Client: My target is ribosomal RNA large subunit methyltransferase H: MVKIKIVCVGKLKEDFYLKAQAEYVKMLGRFCDITVEELPDEPLSNVRGEKAELAVKEAEGKRILSKCEGFVIACDVAAKQLSSEEFAQKTDALMTDGNSTLCFVIGGSLGLSQEVLSRADMRLSVSKMTLPHRLFRIVLLEQVFRAFKIINHETYHK

My starting binder is this nanobody: EVQLVESGGGLVQAGESLRLSCAASGSLSRILVMGWYRQPPGKQREGVAAITSDGSTDYAESVKGRFAISKANAKNTVYLQMNSLRPEDTAVYYCKVFDEYRGYWGQGTQVTVSS

Modelled complex:
């Protein structure tokens, strides 16, 4: 059973996000060992300017790196987009190639540090549109679930 | 500092029933998902059943209609009622609990179904 690890910055604060995450974690349990690792974000209340924003990204990035394992996929809006079918094919190929852990990384509101992007084995964009990072986590879980439904030839994706 | 204690495993004949339980204790936040996995001899661990705090359930196709997952939220306890057991249900059964932040695994309990 492959391990799917979601390393993410910030907490889900809204009950509806927590319930949505729980639903996907439940449904994914048949296919993989799903783990969600929430990391503290940096306070943004007085962060102004590029240098200060870079320092926040770097601090969050070091926490992310401490939790990365296996094949690391950085979620980055500037990266290449895949269709649901392409993402399923890629996920299946990674598992067949002997990767026992696929580690998805989601940055905080300022995005990922260059150090995290350099560590990543692959970059993935789900959408060119900007999403709040908490909502993005839910979207990512849906896409991972959809990929497993496709891989296992179960009716879901149309 | 989180402990999951599984119980109820054992040796039974095909067609019989067992009830597994798992109690979670320690420094947990609110539990959102509880579930059961199993590892058959010489095979990879596989998901069996899961339940959310709101009572939504999911089952592996191979156990649907025979196994029933339930919970006691006040006790942080999940149960697996296993009916009409078959030799292929022989496995180490693991409890998994997911709170608001992370998942935790139990140590496992052996279930052996003889023909």

How does it sit?

Consultant: Every structure and binding outcome here is computed, not measured. Numbering runs sequentially along each chain, with no antibody scheme.

The binder covers a helix and its neighbouring strand. In CDR1, Arg30 forms a salt bridge with target Asp15, while Leu32 and Val33 lie against the helix. CDR2 gathers around target Lys26. In CDR3, Lys96 holds the strand, Phe98 meets target Val25 and Tyr101 meets target Lys11. Framework residues Tyr37 and Gln44 reach target Met1.

Client: Binder Val33 rests against target Ala22, Val25 and Lys26. What does Val33 to Phe do to binding?

Consultant: It greatly weakens predicted binding, so Val stays. The variant cannot be placed reliably, probably because the ring is too large for the space against the helix.

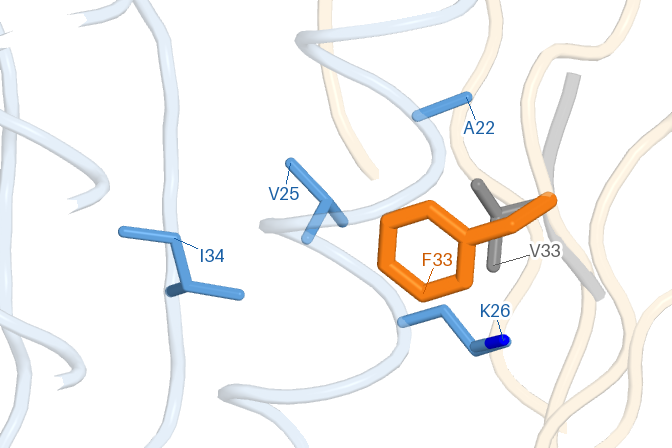
Val33 to Phe, overlaid on the earlier pose, with the old side chain gray, the new one orange and target Ala22, Val25 and Lys26 blue. These views use one predicted model apiece and draw its polar contacts as dashes; the discussion ignores those that don't recur across predictions.

Client: Binder Glu100 only grazes target Leu18 and Glu38. Does the Glu100 to Gln variant bind less or more avidly?

Consultant: More avidly, by prediction, and it becomes the current lead. Gln100 nestles against target Lys11, Leu18 and Glu38, hydrogen bonding to Glu38 and the Leu12 backbone, although binder Tyr101 leaves Lys11. The amide likely helps by replacing a repelling charge with a hydrogen bond donor.

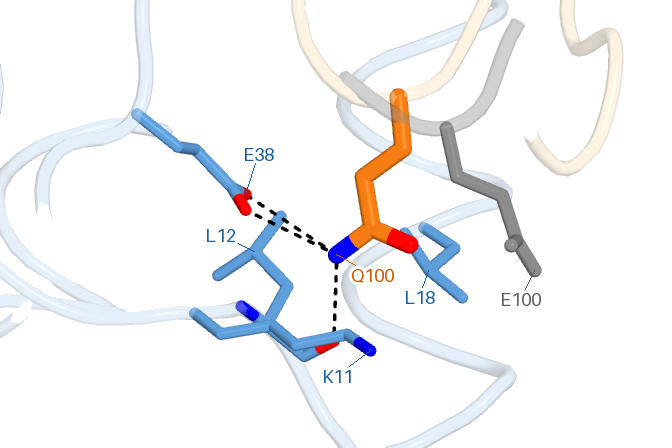
Glu100 to Gln, with target Lys11, Leu12, Leu18 and Glu38.

Client: Binder Arg30 pairs with target Asp15, and binder Tyr59 brushes the target's own Arg30. Would you expect Arg30 to Glu with Tyr59 to Phe to help?

Consultant: No, they are predicted to hinder engagement, and neither is kept. Neither new residue makes a lasting contact, and binder Gln100 loses its bond to target Glu38 and cedes target Lys11 to Tyr101. The lost salt bridge is a plausible cause, but the swaps are not separated.

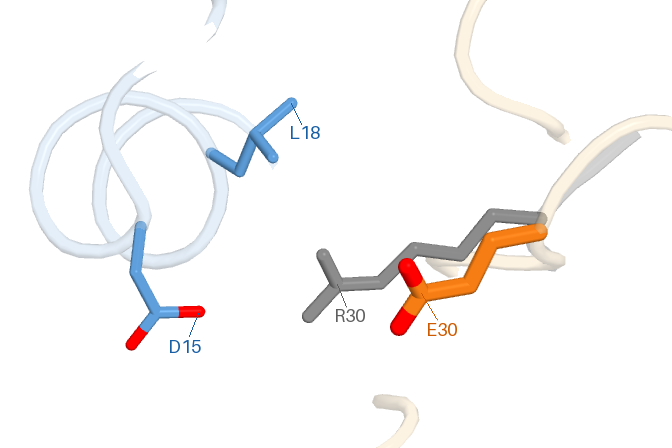
Binder Arg30 to Glu, with target Asp15 and Leu18.

Client: Binder Ser56 hydrogen bonds to target Glu23 and Lys26. Predict the effect of Ser56 to Asp on complex formation.

Consultant: It is predicted to be disfavoured, so Ser stays. Both bonds disappear, and the new carboxylate sits near target Glu23, which presumably repels it.

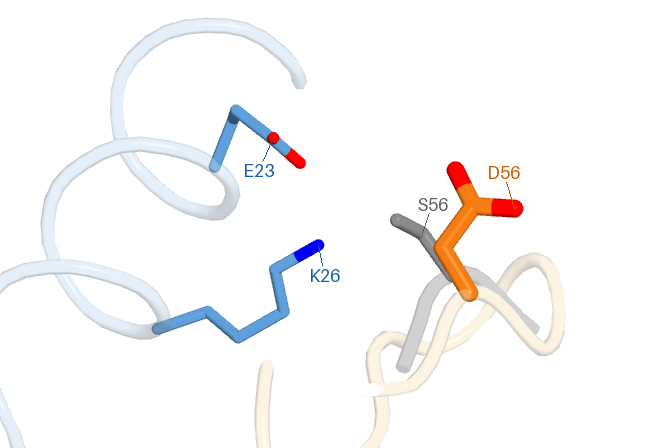
Ser56 to Asp, with target Glu23 and Lys26.

Client: Binder Phe98 leans on target Val25 and Val36, while Gln100 bonds to target Leu12 and Glu38. Does Phe98 to Ala with Gln100 to Glu leave affinity intact?

Consultant: No, predicted affinity drops sharply, and the current lead stands. No dependable binding mode emerges. Restoring the acid beside target Glu38 while removing most of a contacting side chain may weaken two footholds at once.

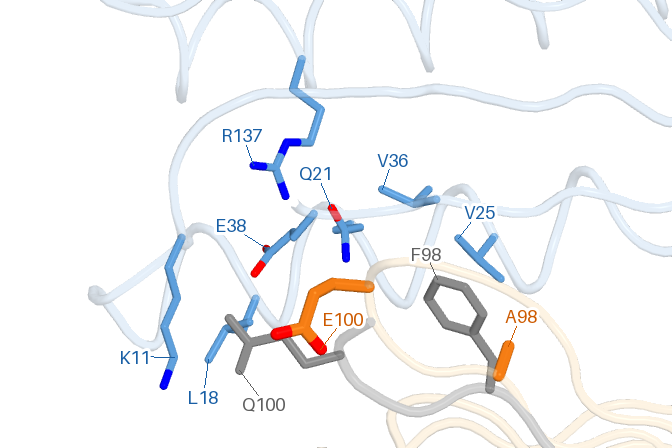
Phe98 to Ala and Gln100 to Glu, overlaid on the earlier pose, with target Lys11, Leu18, Val25, Val36 and Glu38.

Client: Binder Thr52 sits against target Ala22 and Lys26. What does Thr52 to Ile do?

Consultant: It weakens modelled binding and is dropped. Ile touches the same residues, but binder Ser56 loses its bond to target Glu23, and binder Gln100 loses its target Lys11 contact and Glu38 bond. The extra bulk may nudge the binder out of position.

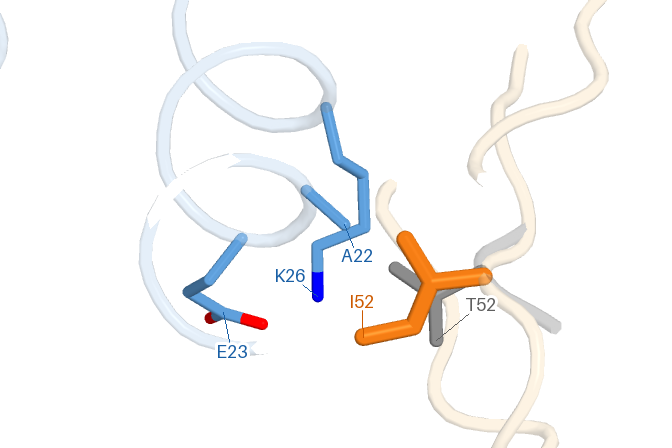
Thr52 to Ile, with target Ala22, Glu23 and Lys26.

Client: Binder Gly103 hardly reaches target Thr35. Does the Gly103 to Ser variant bind less or more avidly than the current lead?

Consultant: Far more avidly in the predictions, so Ser103 is carried forward with Gln100. It hydrogen bonds to target Thr35, probably securing CDR3 to the strand. Elsewhere in the binder, Phe98 gains target Gln21, Leu32 eases off target Leu18, and Arg102 approaches the similarly charged target Lys67.

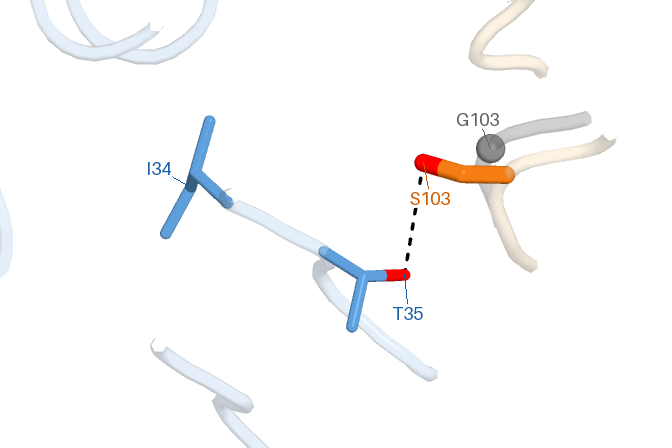
Gly103 to Ser, with target Ile34 and Thr35.

Client: Given that bond to target Thr35, would you expect binder Ser103 to Asp to help?

Consultant: No, it is expected to hinder engagement, so Ser remains. Asp still bonds to Thr35 but brings a negative charge near target Asp33. A neutral partner seems to suit this spot better.

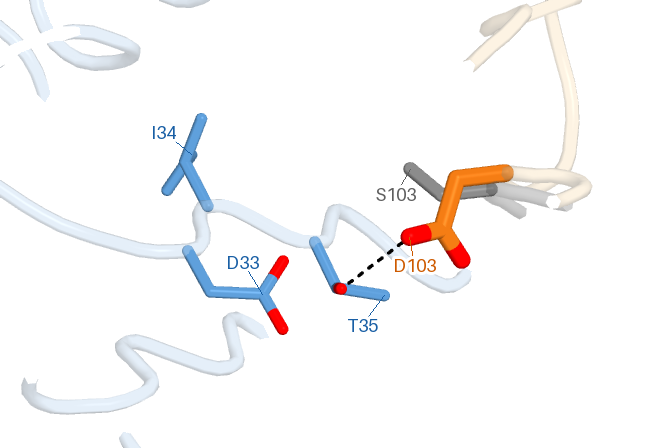
Ser103 to Asp, with target Asp33, Ile34 and Thr35.

Client: Binder Leu32 skims target Leu18, Gln21 and Ala22. Binder Asp58 touches target Lys26 and forms a salt bridge with target Arg30. Predict the outcome of Leu32 to Phe with Asp58 to Tyr.

Consultant: Complex formation is predicted to be strongly disfavoured, and both are discarded. The binder's placement becomes uncertain. Removing the salt bridge, crowding by the rings, or both could be responsible.

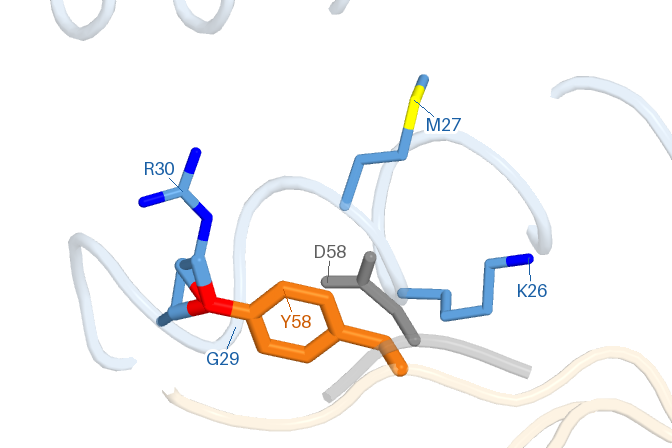
Asp58 to Tyr, with target Lys26, Met27, Gly29 and Arg30.

Client: Binder Lys96 makes a salt bridge with target Asp33 and a hydrogen bond to the target's Ile34 backbone. Does Lys96 to His leave affinity intact?

Consultant: No, computed affinity falls steeply, so Lys stays. There is no convincing arrangement of the complex. Histidine is shorter and mostly uncharged, so it likely replaces neither interaction.

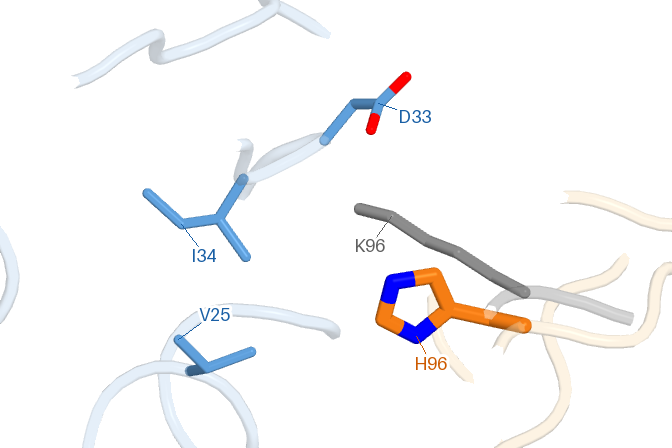
Lys96 to His, with target Val25, Asp33 and Ile34.

Client: Back to binder Val33, against target Ala22, Val25 and Lys26. What does Val33 to Ile do?

Consultant: It weakens predicted binding severely, and Val is retained. As with Phe, no trustworthy pose results. Ile adds only one carbon, which suggests there is almost no spare room against the helix.

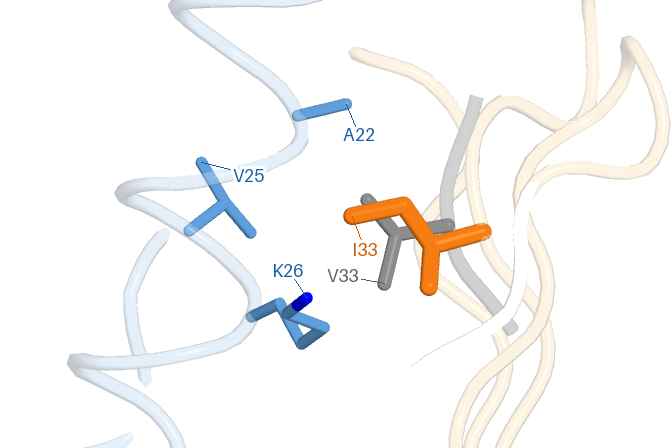
Val33 to Ile, with target Ala22, Val25 and Lys26.

Client: Binder Phe98 contacts target Gln21, Val25 and Val36. Binder Tyr101 lies against target Glu38, and their backbones hydrogen bond. With Phe98 to Asn and Tyr101 to Arg, is binding less or more avid?

Consultant: Much more avid, as modelled, and both join the current lead. Asn98 keeps only the Val25 contact and Arg101 only the backbone bond, while binder Arg30 and Leu32 settle onto target Leu18. These contacts do not readily explain so large a gain, and this trial cannot credit either swap alone.

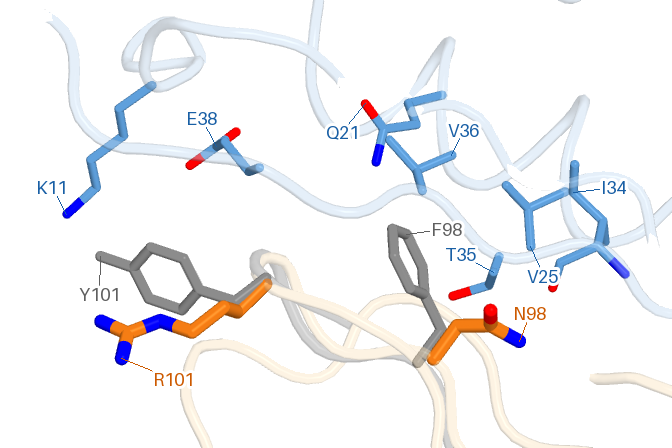
Phe98 to Asn and Tyr101 to Arg, with target Gln21, Val25, Val36 and Glu38.

Client: Binder Thr52 now touches target Ala22, Glu23 and Lys26. Would you expect Thr52 to Tyr to help?

Consultant: No, it is predicted to hinder engagement badly, so Thr stays. The variant finds no reliable seat. With Ile also unfavourable, the likely lesson is that this position has little room for bulk.

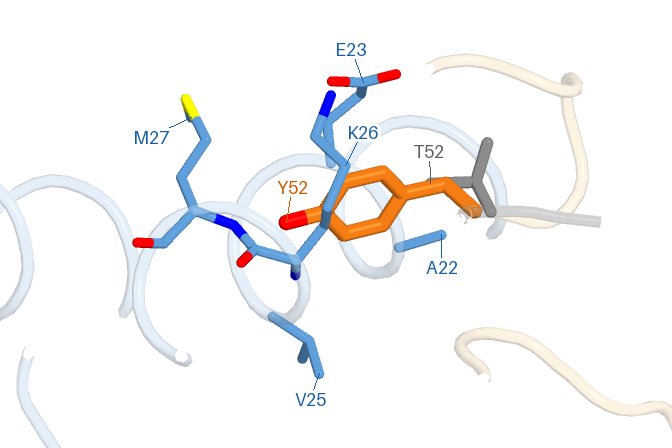
Thr52 to Tyr, overlaid on the earlier pose, with target Ala22, Glu23 and Lys26.

Client: Binder Gln100 touches target Lys11 and Leu18 and bonds to target Glu38 and the Leu12 backbone. Predict the outcome of Gln100 to His.

Consultant: The complex is predicted to be heavily disfavoured, and Gln is kept. His makes only glancing contact with target Leu18, Gln21 and Glu38, and binder Arg102 loses target Glu37. The rigid ring probably cannot reproduce the amide's hydrogen bond geometry.

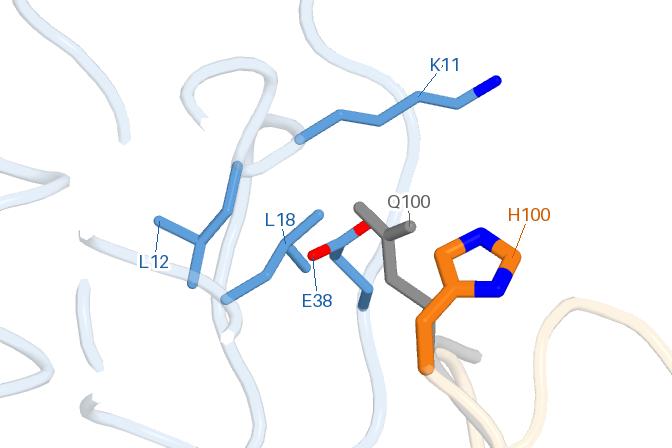
Gln100 to His, with target Lys11, Leu12, Leu18 and Glu38.

Client: Binder Thr57 just brushes target Lys26, and binder Arg102 rests on target Glu37. Does Thr57 to Ser with Arg102 to Lys leave affinity intact?

Consultant: Yes, predicted affinity is about the same, and the current lead is unchanged. Both contacts persist, presumably because each swap preserves the basic chemistry, a hydroxyl in one case and a positive charge in the other.

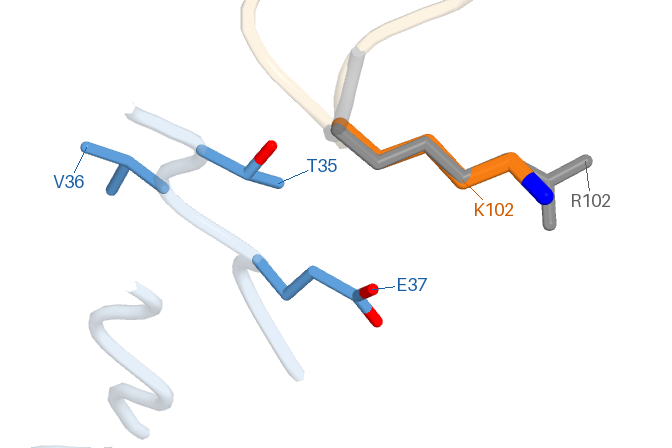
Arg102 to Lys, with target Thr35, Val36 and Glu37.

Client: Binder Ser56 bonds to target Glu23 and Lys26, and binder Asn98 touches target Val25. What does Ser56 to Asp with Asn98 to Glu do?

Consultant: It greatly weakens computed binding, and neither is adopted. Glu98 adds hydrogen bonds to target Thr35 and the Val36 backbone, and binder Asp54 pairs with target Lys19. However, Asp56 again faces target Glu23, and binder Asp58 loses its salt bridge to target Arg30. Asp56 is unfavourable alone, so it likely contributes; the share of Glu98 is unknown.

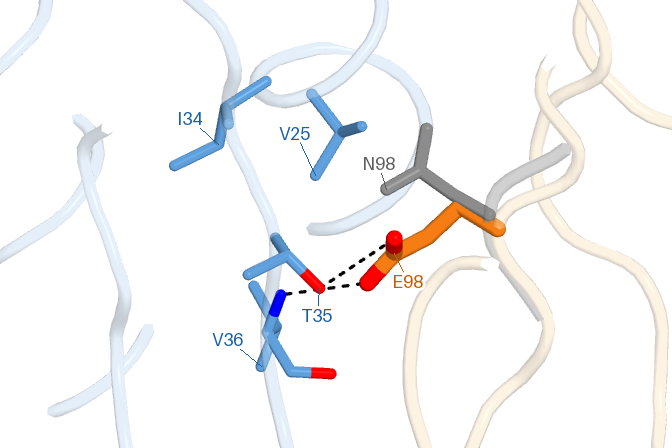
Asn98 to Glu, with target Val25, Thr35 and Val36.

Client: Binder Leu32 lies against target Leu18. Does the Leu32 to Arg variant bind less or more avidly?

Consultant: Far less avidly, by prediction, so Leu stays. Arg32 still touches Leu18, and the binder's Thr57 backbone gains a bond to target Lys26. But binder Arg30 loses target Asp15 and Leu18, and binder Gln100 loses target Lys11. A second long, positive side chain may displace its neighbours.

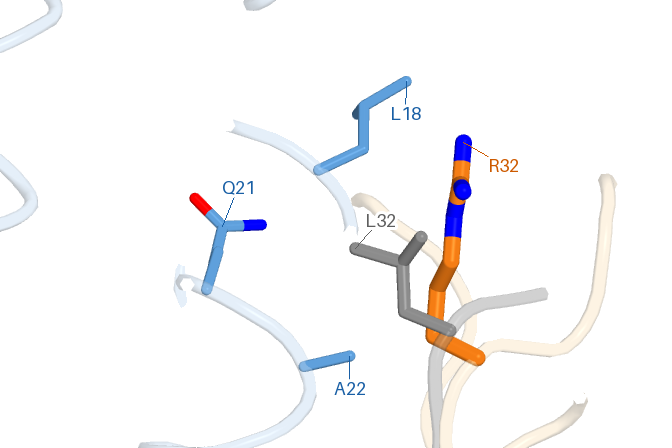
Leu32 to Arg, with target Leu18, Gln21 and Ala22.

Client: Which design is best overall?

Consultant: The one carrying Glu100 to Gln, Gly103 to Ser, Phe98 to Asn and Tyr101 to Arg, predicted to bind far better than the start, with a confidently modelled interface: EVQLVESGGGLVQAGESLRLSCAASGSLSRILVMGWYRQPPGKQREGVAAITSDGSTDYAESVKGRFAISKANAKNTVYLQMNSLRPEDTAVYYCKVNDQRRSYWGQGTQVTVSS

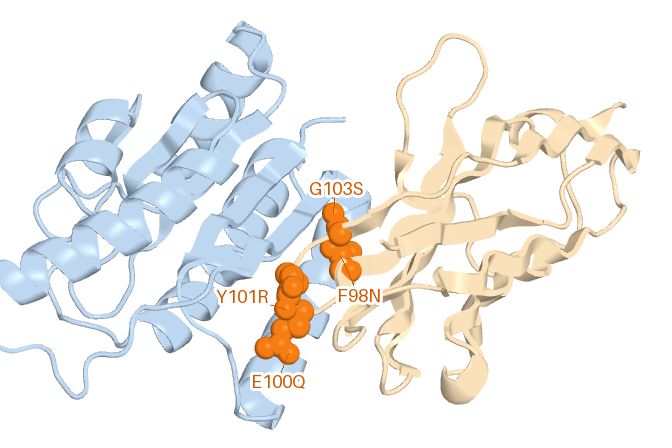
The final complex, with the target pale blue, the binder pale orange and side chains that differ from the start as orange spheres.

Client: So what does this target want from a binder?

Consultant: Against the helix, the predictions favour compact binder residues: Val33, Thr52 and a neutral Ser56 bonding to target Glu23 and Lys26, with hydrophobic Leu32 beside target Leu18. Along the strand, they favour a long, positive Lys96 for target Asp33 and neutral hydrogen bonders, Gln100 for target Glu38 and Leu12, and Ser103 for target Thr35. Binder Asn98 and Arg101 are favoured as a pair. The salt bridges from binder Arg30 and Asp58 look worth keeping, though neither position is changed alone.

The predictions argue against extra bulk at binder positions 33 and 52, Arg at 32, His at 96 or 100, and acids at 56, 100 or 103, where the target already presents carboxylates.